# Reading a minibinder interface on outer arm dynein light chain 1

The target was outer arm dynein light chain 1 from Trifolieae, possibly just one domain of the protein.

Target sequence: MSNIIGDLREKAKVRVTGTVTGGTDGSSRVQWYKSYLSTLDENNLAALSTSTAVAKAFRIPPGAIGCYIVAKFTPMSPDGRSGEPTFVISDRTIECREG

The site was made mostly of loops, and the 69-residue minibinder lay against it with two helices.

Starting binder: SPSKKEKKIAIIIADFIIDTANKIYKKLLKELRKRLGGKKAKRAVRILKKIYLKFRRTVIRALRKFLQQ

Computed backbone of the complex, before any changes:
């Protein structure tokens, strides 16, 4: 089960963790999105990042404040074969960083 | 109730509004810091940030109501 870990606040770094079937963590990809709704619907997502390695932390941009963030995890084998992507949504909206 | 296509359009519009407002906000922050010194700049920046975040929250709440009707 994949999870988003990190501080759900603008400019904080987050990443995806969890057990992955069908690939290695070093080869697998993640892409980050925002959702204006608490429900996960692929049709309601707006991209925040390009596809990156799973190990690379994602810095939450100010554009995500007030939104849920979503990670699209795509398992990849070292030979470039991909598995079915999975999505995980944050359990609360992104907060602004207080001064 | 809005169709799937109408929901996608509303999200695009709201995202554009919020993105544009963020760009304007950042330009205004630069101008306030440049034109004002010290404590006056800090106070003006705090007020501007408050206004911007309230506007942003209002747009997001309106979008959510539209999507959920």
């Amino acid at each position: 089960m994949s999870n988003i870990i990190g501080d759900l606040r603008e400019k904080a770094k987050v990443r995806v963790t969890g057990t992955v079937t069908g690939g290695t963590d070093g080869s697998s990809r993640v892409q980050w999105y925002k959702s204006y709704l608490s429900t996960l619907d692929e049709n309601n997502l707006a991209a925040l990042s390009t596809s990156t390695a799973v190990a690379k932390a994602f810095r939450i941009p100010p554009g995500a404040i007030g939104c849920y963030i979503v990670a699209k995890f795509t398992p990849m084998s070292p030979d470039g074969r991909s598995g079915e992507p999975t999505f995980v949504i944050s359990d609360r909206t992104i907060e602004c960083r207080e001064g | 109730s809005p169709s799937k296509k109408e929901k996608k359009i509303a999200i695009i519009i709201a995202d554009f509004i919020i993105d544009t407002a963020n760009k304007i906000y950042k330009k205004l922050l630069k101008e306030l810091r440049k034109r004002l010194g010290g404590k006056k700049a800090k106070r003006a920046v705090r007020i501007l940030k408050k206004i911007y975040l309230k506007f942003r929250r209002t747009v997001i709440r309106a979008l959510r109501k539209f999507l959920q009707q």

In the starting model, binder helix 1 faced target K34, Y36, N43 and N44. Helix 2 ran past target Y36 and L37, the stretch from G63 to G66, and C96 and R97. All structures and binding effects here were computed, and none was tested experimentally.

Every mutation was in the binder. Each trial was built on and compared with the best design so far, which I call the template.

## Helix 2 along target Y36 and I65

The first trial was L63F, at a leucine that rested against target Y36. Carrying L63F, the modelled complex appeared as stable as the template, so the leucine stayed. The phenylalanine made no consistent target contact, while binder A14 picked up Y36. A larger aromatic side chain apparently had little to add here.

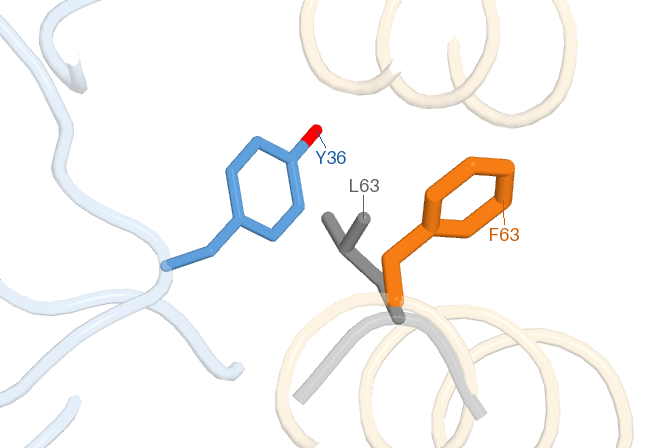
L63F beside target Y36, with the old side chain in gray, the new one in orange and target residues in blue. The close-ups each come from a single predicted structure, whose polar contacts are dashed; a bond that most other predictions lack is treated as absent in the text.

R56H replaced an arginine that lay against target G63 and I65 and hydrogen-bonded to their backbone, close to the like charge of target K34. The models indicated improved binding, and this became the template. Histidine still lay against both residues and kept the I65 backbone bond, while binder N22 gained contact with target P62. Since histidine is shorter and mostly neutral, relief of the repulsion with K34 was a likely reason.

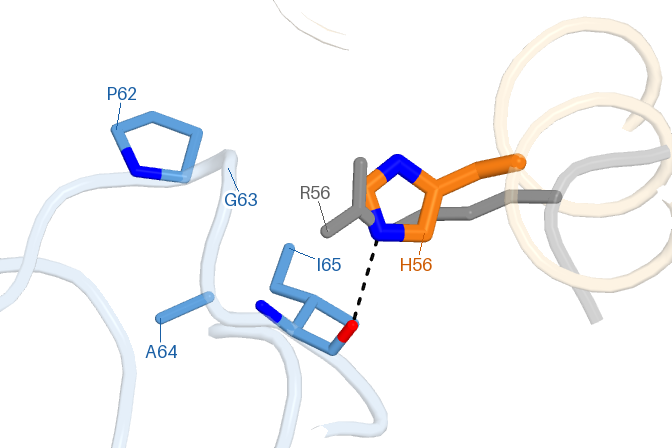
R56H with target P62, G63, A64 and I65.

## The two helices around target Y36 and N44

K7E reversed the charge of a helix 1 lysine that only grazed target N44. Predicted affinity held at the template's level, and the mutation was not kept. The glutamate sat near the like charge of target D41. Binder I11 gained contact with target L37, binder D15 leaned on target Y36, and binder K49 formed a salt bridge with target E10. Meanwhile, binder N22 and Q68 lost target P62 and L37, respectively. The gains and losses may have cancelled.

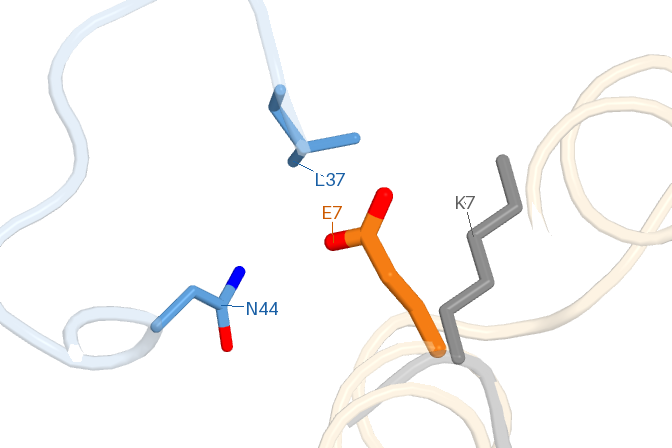
K7E with target L37 and N44, the old binder superimposed on the new pose.

I11H+I60V changed a helix 1 isoleucine touching target N44 and a helix 2 isoleucine touching target Y36 and G66. Computed binding was, tentatively, unchanged, and the template stood. H11 reached both Y36 and N44, and V60 kept the isoleucine's partners. Valine is also β-branched and nonpolar, which probably let it do the same job.

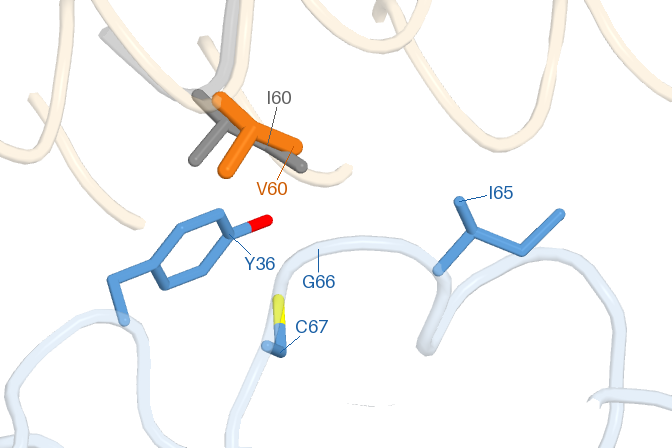
I60V with target Y36, I65, G66 and C67.

I18P put proline in helix 1, where isoleucine had leaned on target Y36. Against the template, this variant lost heavily on predicted affinity. It could not be placed reliably on the target, so there were no new contacts to interpret. Proline lacks the backbone NH that a helix needs, and it probably distorted helix 1 as well as removing the isoleucine's packing.

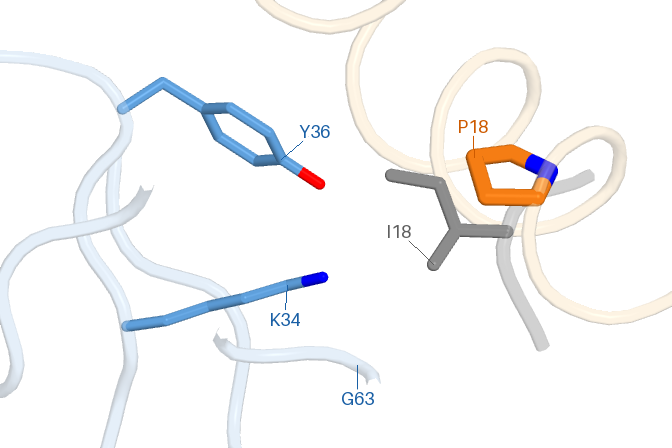
I18P with target K34, Y36 and G63.

L63D+R64L changed neighbours on helix 2. The leucine had touched target Y36, while the arginine lay against target Y36 and L37 and hydrogen-bonded to the backbone of Y36 and G66. With both mutations, the modelled complex appeared far less stable than the template. No trustworthy binding mode emerged. A carboxylate in a nonpolar spot could have been costly, as could the loss of the arginine's bonds, but the pair did not separate these effects.

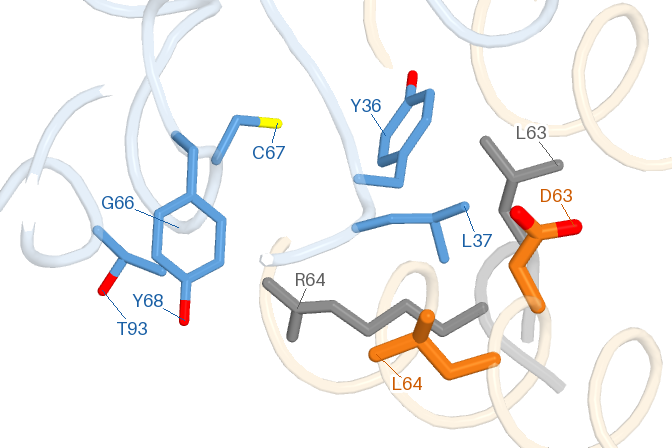
L63D+R64L with target Y36, L37, G66, C67, Y68 and T93.

K8L replaced a lysine early in helix 1 that rested on target N43. The prediction was for impaired binding, so the lysine stayed. Leucine found no lasting contact with the target. Lysine's longer, flexible chain and polar tip probably suited the asparagine better.

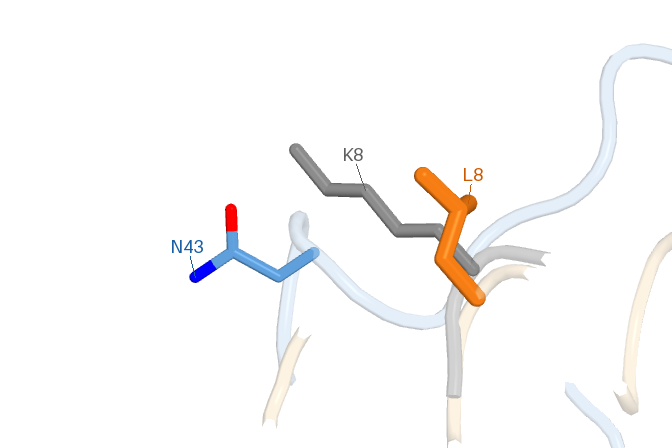
K8L with target N43.

## From target P62 across to L37

N22W+L63V altered a helix 1 asparagine touching target P62 and the helix 2 leucine on target Y36. Predicted affinity improved, and both mutations entered the template. W22 lay against P62, V63 still touched Y36, and binder I11 regained contact with that tyrosine. Aromatic rings often pack well against proline, and the smaller valine may have let the helices settle around Y36. Neither mutation was tried alone, so the gain belonged to the pair.

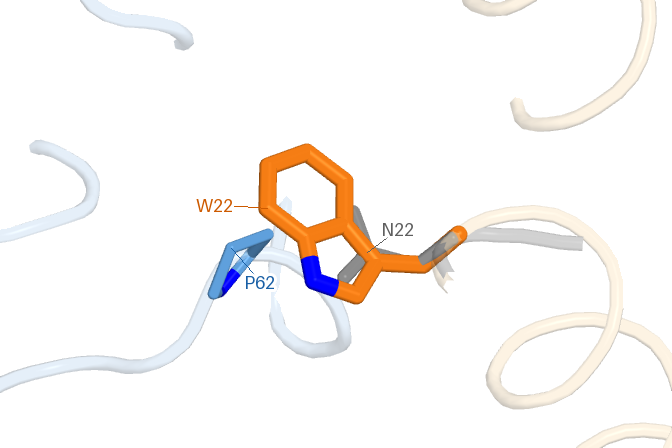
N22W with target P62.

A14M lengthened a helix 1 alanine that just brushed target Y36. Binding was tentatively predicted to be unchanged, and the alanine was retained. Methionine made only the same glancing contact, suggesting that its extra length was accommodated without adding useful packing.

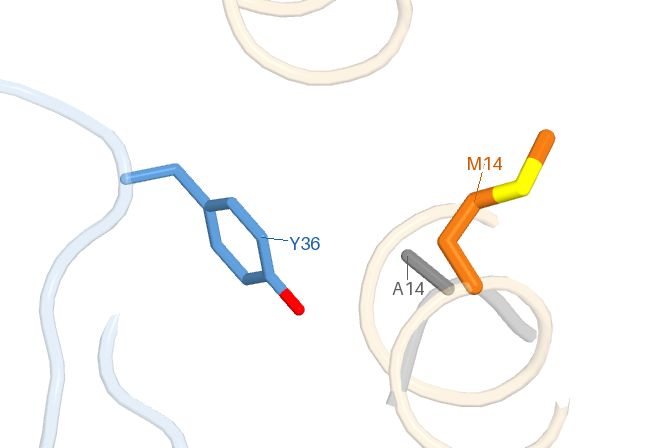
A14M with target Y36.

I18S+I60Y changed an isoleucine on each helix. Binder I18 had touched target Y36 and G63, and binder I60 had touched target Y36, G66 and C67. The variant fell far behind the template in predicted affinity. Its position on the target was uncertain. Serine may have left a gap beside Y36, and tyrosine may have been too bulky against the G66 loop. Either could have been enough.

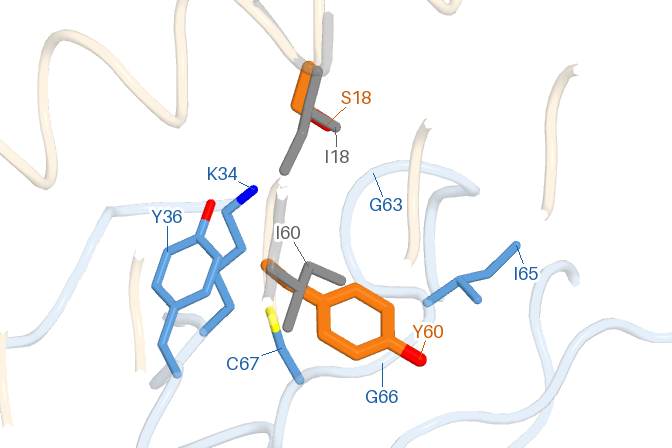
I18S+I60Y with target K34, Y36, G63, I65, G66 and C67.

R57E+L67E put acids on helix 2, replacing an arginine that skimmed target I65 and C96 and a leucine resting on target L37. Carrying this pair, the complex looked much less stable than the template in the models. E57 had no persistent target contact, while E67 still touched L37. Holding a charge against leucine was a plausible cost, though losing R57 may also have mattered.

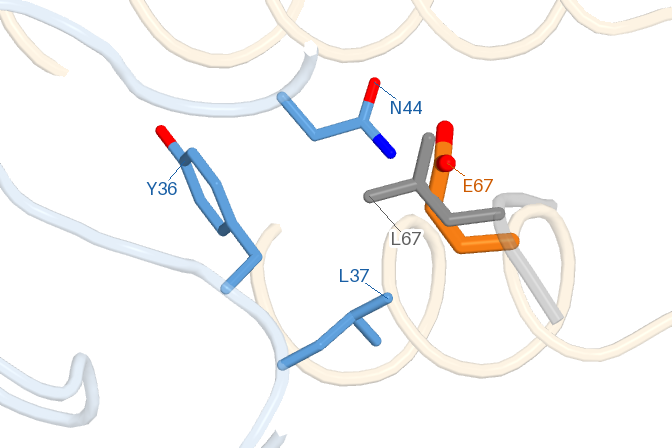
L67E with target Y36, L37 and N44.

A14R+R57I changed two residues with only marginal contacts, the alanine near target Y36 and the arginine near target I65 and C96. The models pointed to severely impaired binding. They gave no dependable arrangement of the complex. Since methionine had fitted at binder position 14, arginine's charge near target K34 was a likelier problem than length alone. However, both trials that removed binder R57 fared badly, so it may have mattered more than its contacts suggested.

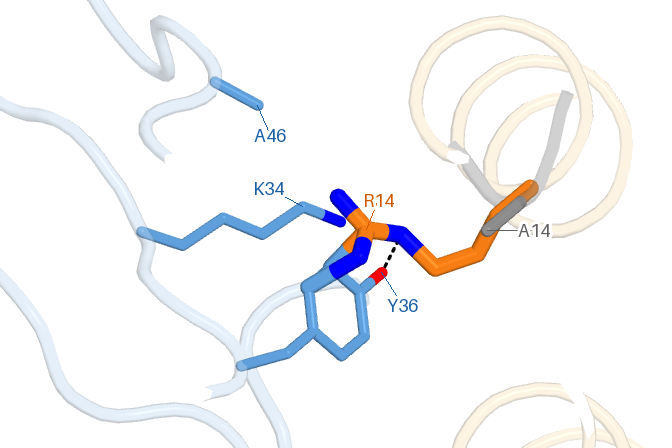
A14R with target K34, Y36 and A46.

## Target K34 and the C96 to G99 loop

D15T+K49R replaced a helix 1 aspartate that formed a salt bridge with target K34 and a helix 2 lysine that hydrogen-bonded to the backbone of target R97. Affinity was predicted to rise above the template's, and the pair was carried forward. T15 rested against K34 and hydrogen-bonded to target Y36, including through the backbone. R49 kept the R97 bond, formed a salt bridge with target E10 and lay against target G99. Threonine combines a hydroxyl with a small packing surface, and arginine's broad tip can engage several partners. Either or both could have driven the gain.

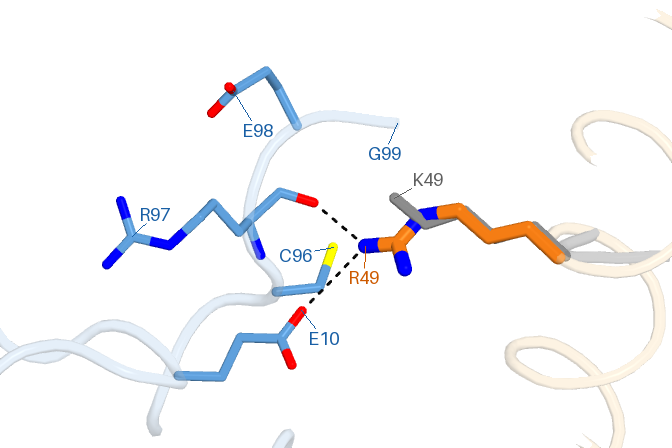
K49R with target E10, C96, R97, E98 and G99.

L53R+R64V changed the helix 2 leucine on target C96 and the arginine that touched target Y36 and bonded to the backbone of Y36 and G66. Computed binding appeared unchanged, so the template stayed. R53 only skirted target C96, E98 and G99, while V64 lay against Y36 and L37. Binder R49 lost its E10 salt bridge and R97 bond, and binder H56 lost target G63. The contacts did not explain why so many losses cost so little.

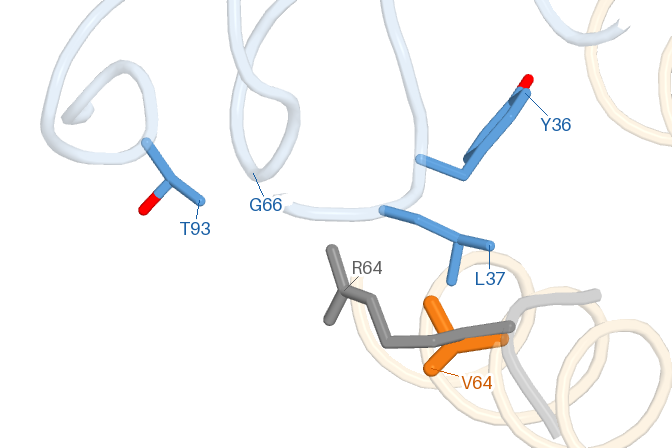
R64V with target Y36, L37, G66 and T93.

## Target Y36, L37 and their surroundings

R64K+Q68L changed the same backbone-bonding arginine and a glutamine touching target L37 at the end of helix 2. This variant tied with the template on predicted affinity and was set aside. K64 lay against target Y36 and L37 without the backbone bonds, and L68 stayed on L37. Those bonds again seemed dispensable, which cast more suspicion on the aspartate in L63D+R64L without proving it responsible.

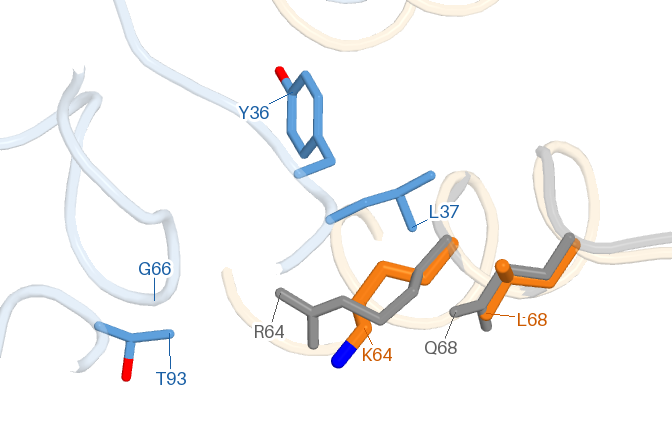
R64K+Q68L with target Y36, L37, G66 and T93.

I18L+I60V replaced the isoleucine touching target Y36 and G63 and the one touching target Y36 and G66. The modelled complex appeared about as stable as the template, and both isoleucines were kept. L18 held Y36 but lost G63, while V60 kept its partners and added target C67. Similarly sized aliphatic side chains evidently preserved the packing around the tyrosine.

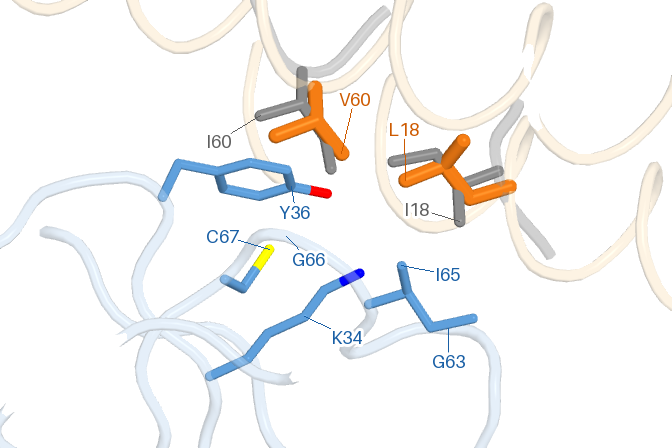
I18L+I60V with target K34, Y36, G63, I65, G66 and C67.

I11M+L53I changed the isoleucine on target Y36 and N44 and the leucine on target C96. The models predicted weaker binding, and the pair was dropped. M11 kept both partners, while I53 only grazed target I65 and C96. Looser packing on C96 might have contributed, but R53 had also lost that packing in a variant that tied. The contacts therefore left the cause open.

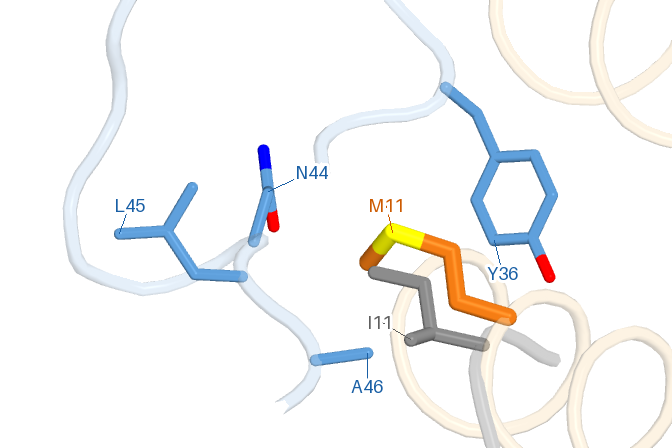
I11M with target Y36, N44, L45 and A46.

## The complete interface

The best design carried D15T+N22W+K49R+R56H+L63V. It was predicted to bind far better than the starting binder, with a confidently modelled interface.

Final binder: SPSKKEKKIAIIIATFIIDTAWKIYKKLLKELRKRLGGKKAKRAVRILRKIYLKFHRTVIRAVRKFLQQ

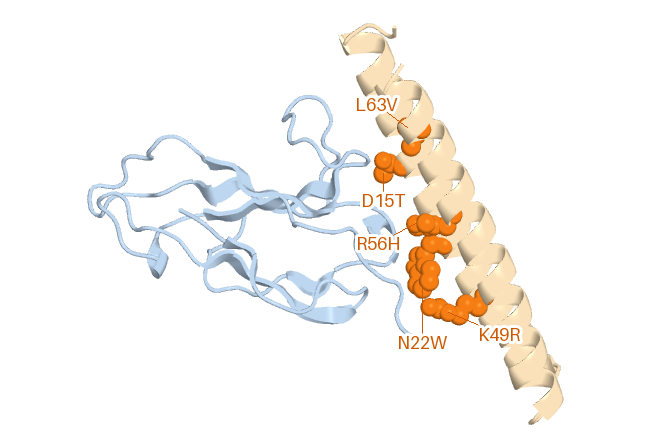
The whole final complex, with the target in pale blue, the binder in pale orange and side chains differing from the start as orange spheres.

The predictions favored surrounding target Y36 with modest aliphatic side chains: isoleucine at binder position 11, isoleucine or leucine at 18, isoleucine or valine at 60, and valine at 63. Around that core, they favored a mostly neutral histidine at 56 against target G63 and I65, and retained leucines at 53 and 67 against target C96 and L37. Binder position 64 accepted arginine, lysine or valine.

As parts of pairs, the models also favored tryptophan at binder position 22 on target P62, threonine at 15 by target K34 and Y36, and arginine at 49 by target E10 and R97.

They argued directly against proline at binder position 18 and leucine in place of binder K8. On the less certain evidence of paired mutations, the other changes to avoid were acids at binder positions 63 or 67, serine at 18, tyrosine at 60, arginine at 14, I11M+L53I, and removal of binder R57.